Mutating a minibinder against an AsnC-type helix-turn-helix protein

The target is an HTH asnC-type domain-containing protein from Lactobacillales.

Target sequence: MDKLDRKILNIIQEDGRASIKSIAEKCFISAPSASVRLQNLENHGFINGYTANVNYEKLGYLIKAFVRIDVSYVEMPKFVDFISKIPNVVECNYITGDASVQLKVFYKTMTELNEFNASLKEFGYSHTNVAFTTNIGPRPLKLPENDE

Starting binder sequence: SNPYADRFLRYLRLVVEANLETPDPKTRHENLLNNVENLRGMAKIVVMNPAGIDIEAFRAGYEALAAKVPPKHRAILLELLEEIVADLREAQAQ

This is the structural model for those sequences.
């Protein structure tokens, strides 16, 4: 991993549809060299995939919420299996503090969110915070392009 | 207009709709209390951005939505409204 590889990652993070030609031009290298570097970043797991950044609110998902729940270690495998089958749950993290799990969810209606929260009661006590607005993000983490 | 006040009323509408759609009285009440706490948090953001809010138009829109729910829950929503209006008047006076 060198500064040129980090520059390639920054380009791809801003435009996942950037062509090999465009990457090569911005990096002042040949197209074959850019292609090899990008392939290596993929093969070594620095790039885990390519996805679209979708505007869920425009699709009717006004409710973006963070759910914190304290799930016991004994219940955790059953809980993760349960959550994995719910497409409205887009992120699940083990966290530190007075709760053990944080979920990120999208719903169109408060009824759906309330029903989801009810379904969690068998696993533990939860708190839900609705993200009123999203003022930044999601956006890429810009990597340093200067060598250290 | 003020985009935070407009957005708040959109969330209030969703809370009112969920209240009307929940048949079990115990569940309906518990859900409303939780939803009101989220509305209270959203209201803080609205009050932090008070410029351009027509307080009487906001009150009218809020009251129209609150009128749709049963009296016990309407009273809870109207109590929150009076807190918000007081805070907005104070914020705009500064």
């Amino acid at each position: 991993m060198d500064k040129l590889d980090r520059k390639i990652l920054n380009i791809i993070q801003e435009d996942g549809r950037a062509s090999i030609k465009s990457i090569a031009e911005k990096c002042f290298i040949s197209a074959p060299s850019a292609s090899v570097r990008l392939q290596n970043l993929e093969n070594h797991g620095f790039i885990n995939g390519y996805t679209a950044n979708v505007n869920y609110e425009k699709l009717g998902y006004l409710i973006k919420a963070f759910v914190r729940i304290d799930v016991s270690y004994v219940e955790m495998p059953k809980f993760v299996d349960f959550i994995s089958k719910i497409p409205n749950v887009v992120e699940c993290n083990y966290i530190t503090g007075d709760a053990s799990v944080q979920l990120k969810v999208f719903y169109k209606t408060m009824t759906e969110l309330n029903e989801f929260n009810a379904s969690l009661k068998e696993f533990g006590y939860s708190h839900t915070n609705v993200a009123f607005t999203t003022n930044i993000g999601p956006r890429p983490l810009k990597l340093p392009e200067n060598d250290e | 207009s003020n985009p935070y006040a407009d957005r708040f009323l959109r969330y209030l509408r969703l809370v009112v709709e969920a209240n009307l759609e929940t048949p079990d009285p115990k569940t309906r009440h518990e859900n409303l209390l939780n939803n009101v706490e989220n509305l209270r948090g959203m209201a803080k953001i609205v009050v932090m951005n008070p410029a351009g809010i027509d307080i009487e138009a906001f009150r009218a829109g809020y009251e129209a939505l609150a009128a749709k729910v049963p009296p016990k829950h309407r009273a809870i929503l109207l109590e929150l409204l009076e807190e918000i209006v007081a805070d907005l008047r104070e914020a705009q006076a500064q």

All structures and binding outcomes here are computed predictions, and none comes from a laboratory measurement.

1. The predicted effect of Glu21Trp on binding, judged against the incumbent (the best design so far, here the starting binder), is a reduction. Glu21, in the binder's first helix, forms a hydrogen bond with the target's Thr111, whereas tryptophan only grazes that residue. The large ring apparently gives up a polar contact without finding a surface to lie against. Glu21 stays.

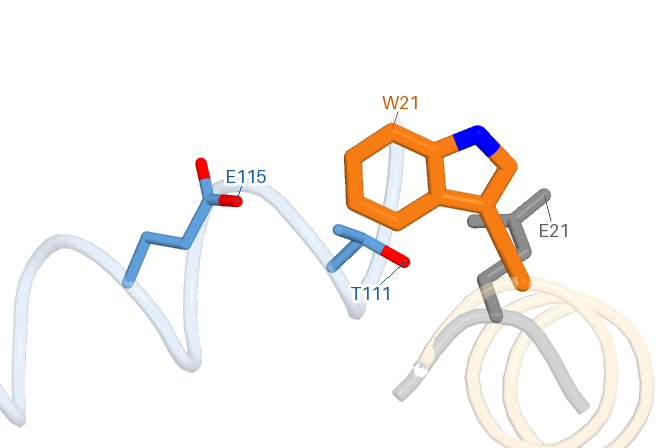
Glu21Trp near the target's Thr111 and Glu115, with the old side chain in gray, the new one in orange and target residues in blue. Here and below, any dashes link polar atoms that lie close in one sampled model; the discussion ignores those that don't recur across predictions.

2. For the Arg7Glu/Arg10His/Val15Lys variant, the predicted strength of binding shrinks sharply. In the incumbent's first helix, both arginines form salt bridges with the target's Glu57, and Val15 rests against the target's Met110. The variant cannot be placed reliably on the target. Putting a negative charge near Glu57 and a lysine against methionine could each be costly, but their effects cannot be separated. All three mutations are dropped.

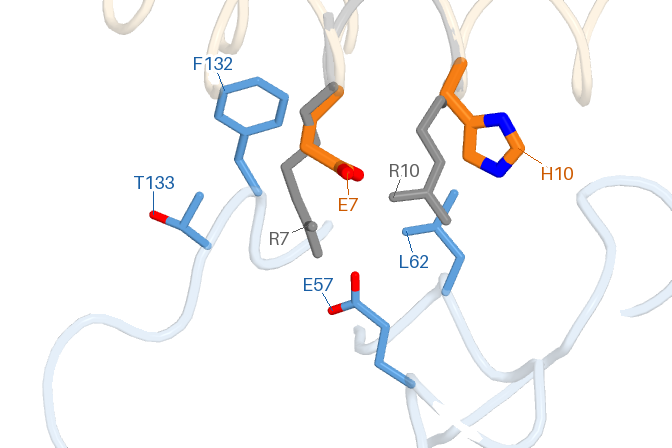
Arg7Glu and Arg10His, laid onto the earlier design's pose, with the target's Glu57, Leu62, Phe132 and Thr133.

3. With Phe8Tyr, the binder is predicted to be about on par with the incumbent. Phe8, in the first helix, only brushes the target's Phe132, while tyrosine settles against it. The closer contact brings no clear benefit, which suggests that either ring serves here. The incumbent is retained.

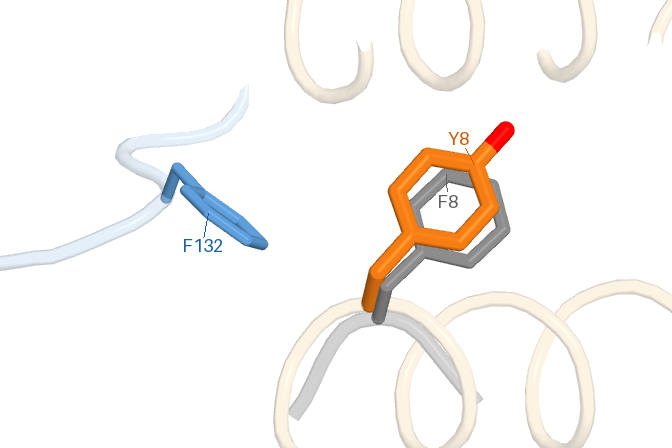
Phe8Tyr beside the target's Phe132.

4. The computed effect of Thr27Ile on binding is roughly neutral. Position 27 lies in the binder's second helix, and neither threonine nor isoleucine keeps a steady contact with the target. The added hydrophobic surface presumably has no partner to bury it, and the mutation is not kept.

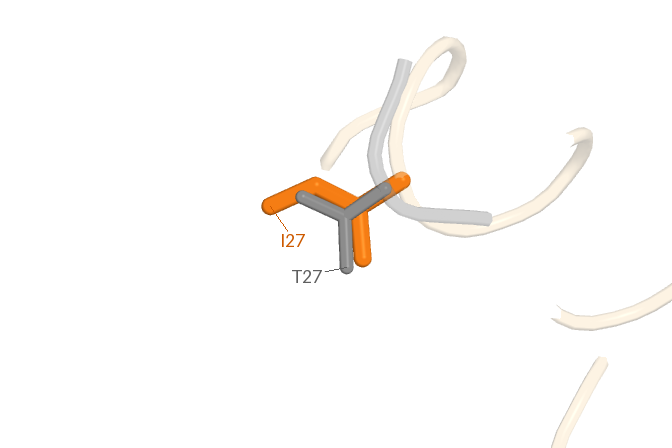
Thr27Ile, with no target residue close enough to be drawn.

5. For the Tyr11Lys variant, the expected strength of binding falls. Tyr11, in the first helix, lies against the target's Leu62, Val130 and Phe132 and forms a hydrogen bond with the backbone of Leu62. Lysine preserves that bond and the Phe132 contact but no longer packs with Leu62 or Val130. The binder's Arg10 also loses hold of the target's Glu57 and Leu62. A slender, charged chain probably covers this hydrophobic patch less well than a ring, and Tyr11 remains.

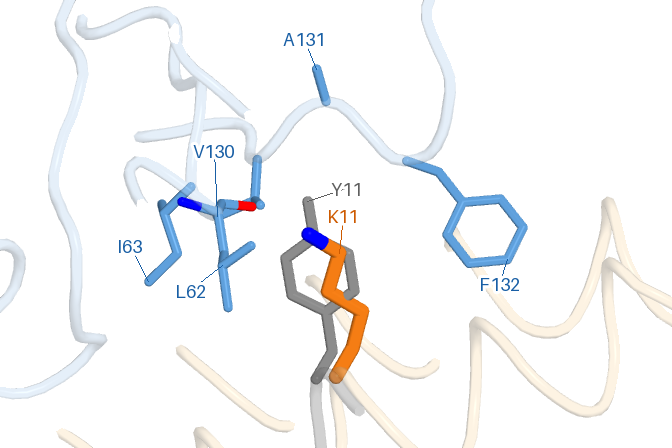
Tyr11Lys among the target's Leu62, Ile63, Val130, Ala131 and Phe132.

6. With Tyr4Trp/Val15Ala/Ile45Lys, the binder is predicted to be far looser than the incumbent. Tyr4 in the first helix and Ile45 in the second both lean on the target's Phe132, with Tyr4 also reaching the target's Thr133, while Val15 meets the target's Met110. No dependable arrangement of the complex emerges for the variant. Extra bulk, a shortened side chain and a charge beside an aromatic ring are all plausible causes, and none is isolated. The set is discarded.

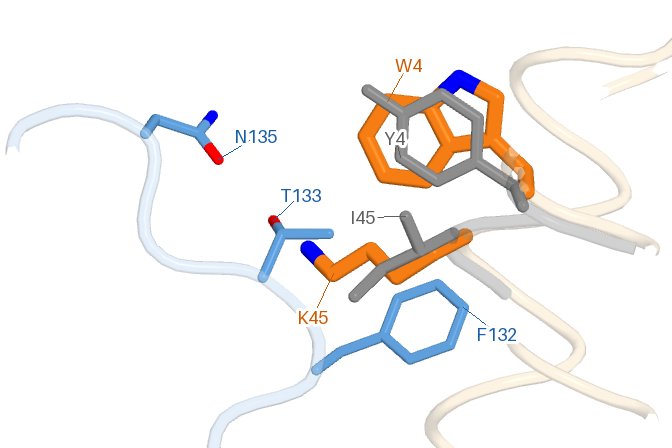
Tyr4Trp and Ile45Lys around the target's Phe132, Thr133 and Asn135.

7. The predicted effect of Arg7Tyr on binding, judged against the incumbent, is a reduction. Arg7 pairs with the target's Glu57, forms a hydrogen bond with the backbone of the target's Phe132 and packs against that residue. Tyrosine keeps the packing, loses both polar links and bonds instead to the backbone of the target's Leu62. The binder's Arg10 and Tyr11 both lose their contacts with Leu62, although Tyr11 gains one with the target's Met110. This rearrangement seems a poor exchange for the arginine's interactions, so Arg7 stays.

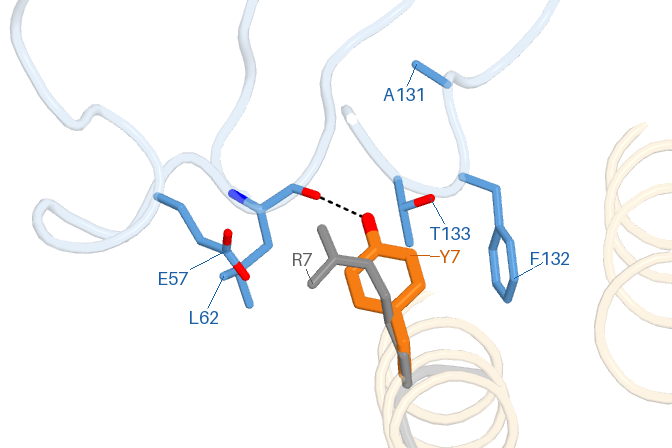
Arg7Tyr with the target's Glu57, Leu62, Ala131, Phe132 and Thr133.

8. For the Arg7Trp variant, the modelled strength of binding drops steeply. The model finds no trustworthy placement, so there are no new contacts to read. Tryptophan is uncharged and rigid, and probably cannot bridge the target's Glu57 and the backbone of Phe132 as arginine does. The incumbent stands.

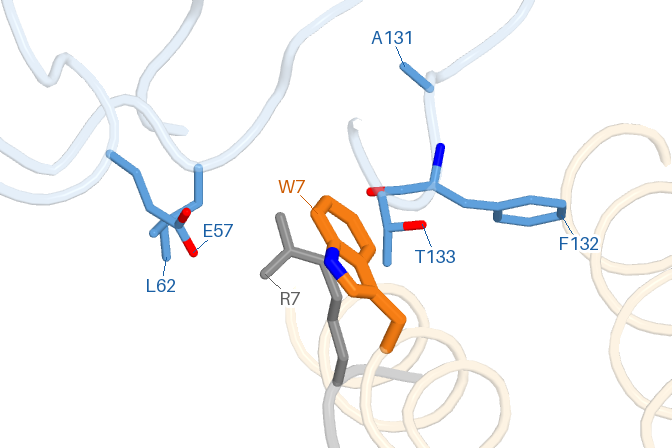
Arg7Trp with the target's Glu57, Leu62, Ala131, Phe132 and Thr133.

9. With Arg10Ile, the binder is predicted to be tighter than the incumbent. Arg10, in the first helix, has a salt bridge with the target's Glu57 and packs against the target's Leu62, whereas isoleucine merely skims Leu62. The contacts do not explain the gain. One possibility is that Arg7 already satisfies Glu57, so a second positive charge one helical turn away adds more repulsion than attraction. This design becomes the incumbent.

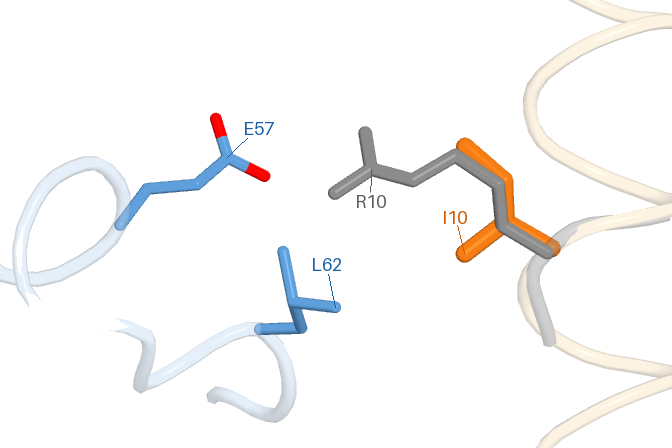
Arg10Ile near the target's Glu57 and Leu62.

10. The predicted effect of Phe8Tyr on binding, now judged against the incumbent carrying Ile10, is about neutral. In this background, phenylalanine and tyrosine both rest on the target's Phe132. The hydroxyl finds no hydrogen-bonding partner on the target, which may explain why it matters so little. Phe8 is retained.

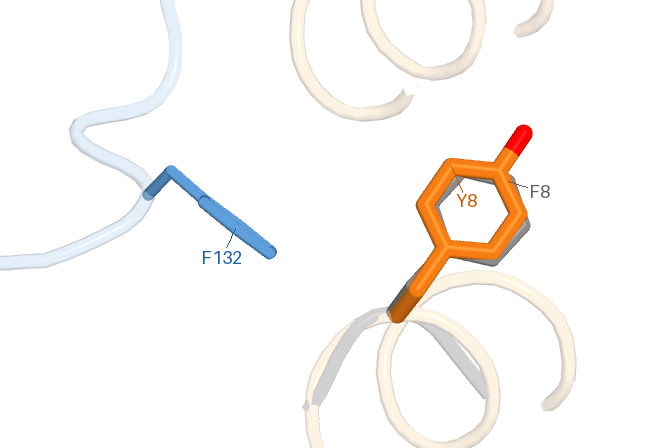
Phe8Tyr next to the target's Phe132.

11. For the Arg7Asn variant, the computed strength of binding shrinks greatly. Asparagine keeps both the packing and the backbone hydrogen bond with the target's Phe132, but the salt bridge with the target's Glu57 disappears. In the second helix, the binder's Asn38 also stops packing against the target's Val130. The comparison points to the charge pair as a major part of what Arg7 provides, especially with Arg10 gone. The mutation is dropped.

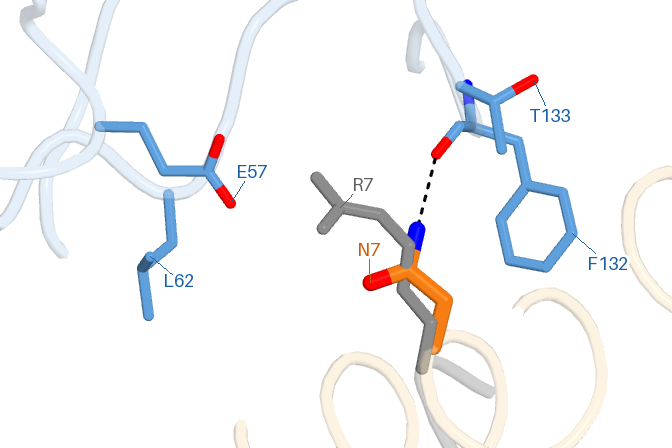
Arg7Asn with the target's Glu57, Leu62, Phe132 and Thr133.

12. With Arg7Phe, the binder is expected to be much looser than the incumbent. Its position on the target is too uncertain for contacts to be assigned. Phenylalanine offers neither a charge for the target's Glu57 nor a side-chain hydrogen bond donor. Every replacement tried here removes the positive charge, which is the likeliest common cause of the losses. Arg7 is kept.

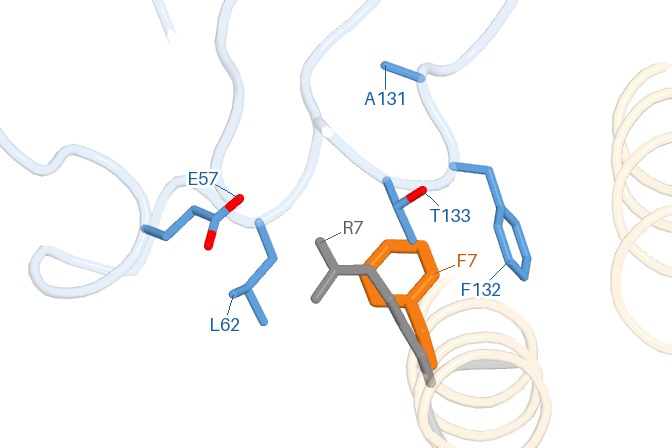
Arg7Phe with the target's Glu57, Leu62, Ala131, Phe132 and Thr133.

13. The predicted effect of Asn38Met on binding, judged against the incumbent, is an improvement. Asn38, in the second helix, forms hydrogen bonds with the backbone of the target's Thr128 and Val130 and packs against Val130. Methionine gives up those bonds but nestles among the target's Met110, Leu113, Thr128 and Val130, and the binder's Asn35 gains a hydrogen bond with the target's Asn114. Filling this largely hydrophobic site between a target helix and strand appears to be worth more than bonding to its edge. The new incumbent carries Ile10 and Met38.

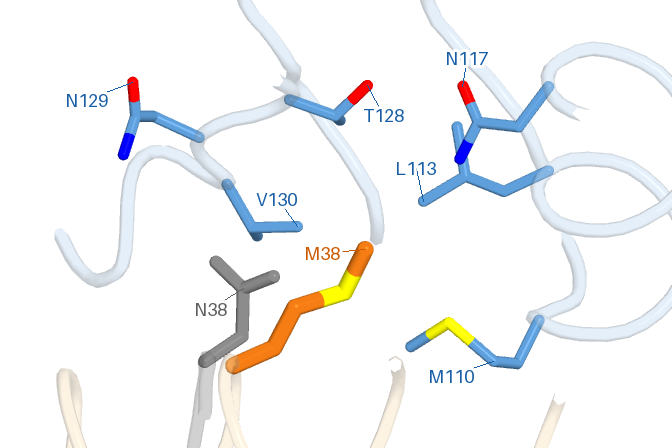
Asn38Met among the target's Met110, Leu113, Asn117, Thr128, Asn129 and Val130.

14. For the Tyr11Leu/Ile45Leu/Val46Ala variant, the predicted strength of binding falls sharply. Leu11 lacks tyrosine's hydrogen bond and packing, making only glancing contact with the target's Met110 and Val130. In the second helix, Leu45 still meets the target's Phe132, but Ala46 loses the contact that valine makes there. The first helix is disturbed more widely: Tyr4 leaves the target's Thr133, Arg7 loses its bond to the Phe132 backbone, and Leu14 parts from the target's Leu62. The smaller side chains probably leave the interface underfilled, though no single mutation can be blamed. None is kept.

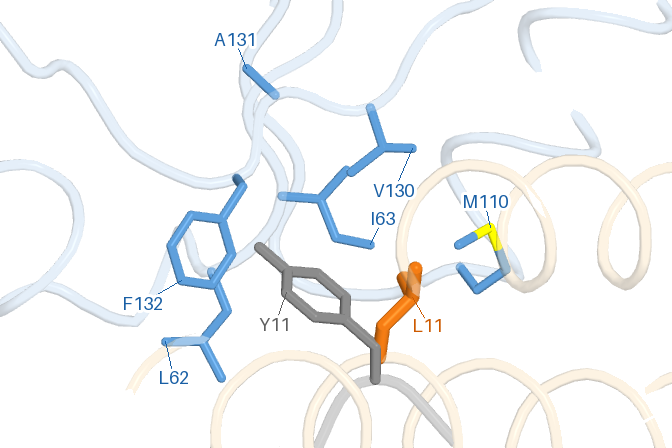
Tyr11Leu with the target's Leu62, Ile63, Met110, Val130, Ala131 and Phe132.

15. With Phe8Tyr/Met38Tyr/Lys72Glu, the binder is predicted to be tighter than the incumbent. Tyr38 keeps methionine's packing with the target's Met110, Leu113, Thr128 and Val130 and adds a hydrogen bond with the target's Asn117. Tyr8 touches the target's Phe132 more lightly than Phe8 does, and the binder's Tyr11 loses its packing with Val130. Position 72, in the fourth helix, has no lasting target contact before or after. A ring that both packs and bonds at position 38 is a plausible source of the gain, but the mutations arrive together and the credit cannot be assigned. All three pass into the new incumbent.

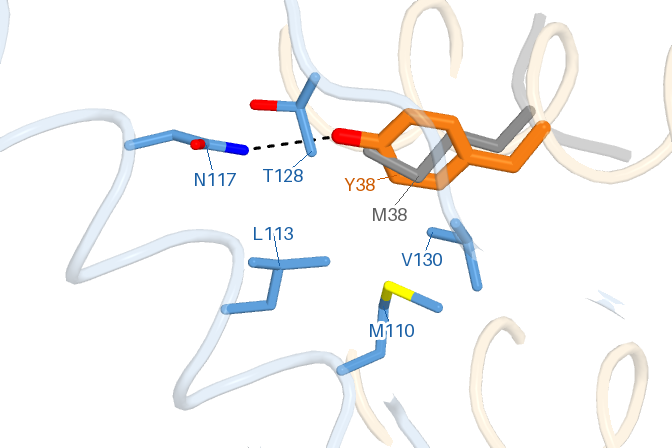
Met38Tyr among the target's Met110, Leu113, Asn117, Thr128 and Val130.

16. The computed effect of Tyr8Thr on binding, judged against the incumbent, is a reduction. Both side chains only brush the target's Phe132, so direct contact says little about the loss. However, the binder's Val46 no longer packs against Phe132. An aromatic ring at position 8 may support the neighboring side chains in a way that the small, branched threonine cannot. Tyr8 stays.

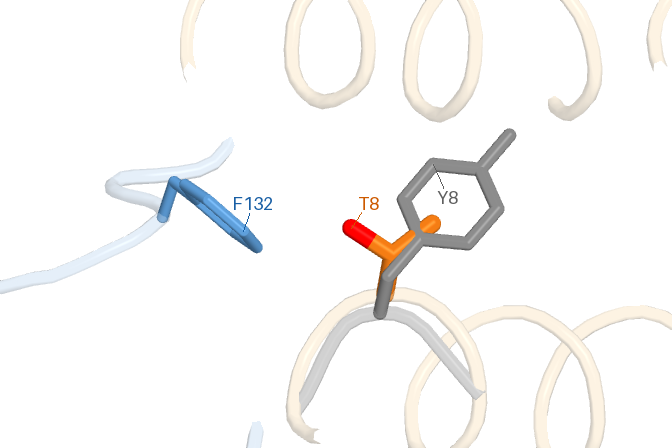
Tyr8Thr beside the target's Phe132.

The best design overall is design 15, which differs from the start by Phe8Tyr/Arg10Ile/Asn38Tyr/Lys72Glu. It is predicted to bind far better than the starting binder, and its interface is modelled with confidence.

Final binder sequence: SNPYADRYLIYLRLVVEANLETPDPKTRHENLLNNVEYLRGMAKIVVMNPAGIDIEAFRAGYEALAAKVPPEHRAILLELLEEIVADLREAQAQ

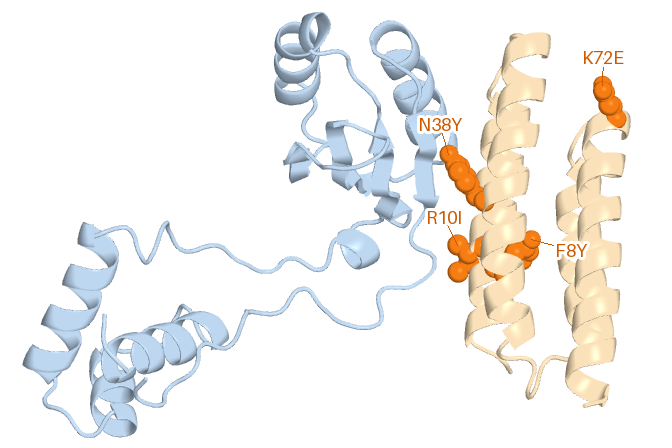
The whole final complex, with the target in pale blue, the binder in pale orange and the side chains that differ from the start as orange spheres.

Against this target, the predictions favor a broad hydrophobic face on the binder's first two helices, secured by well-placed polar groups. Position 7 calls for arginine, which links the target's Glu57 to the backbone of Phe132, whereas position 10 does better with isoleucine than with a second arginine. Position 11 favors tyrosine, packed against the target's Leu62 and Phe132 and bonded to the Leu62 backbone. Position 38 favors a larger side chain, methionine or tyrosine, that fills the site formed by the target's Met110, Leu113, Thr128 and Val130, with tyrosine also reaching Asn117.

Around this core, the binder's Tyr4, Met42, Ile45 and Val46 enclose the target's Phe132, and its Leu14, Val15 and Ala18 cover the target's Leu62, Ile63 and Met110, although none of these binder residues is tested alone. The predictions also favor an aromatic ring at position 8 and a glutamate at position 21 to bond with the target's Thr111. They weigh against removing the positive charge at position 7, placing tryptophan at position 21, and introducing lysine or several smaller side chains into the hydrophobic face.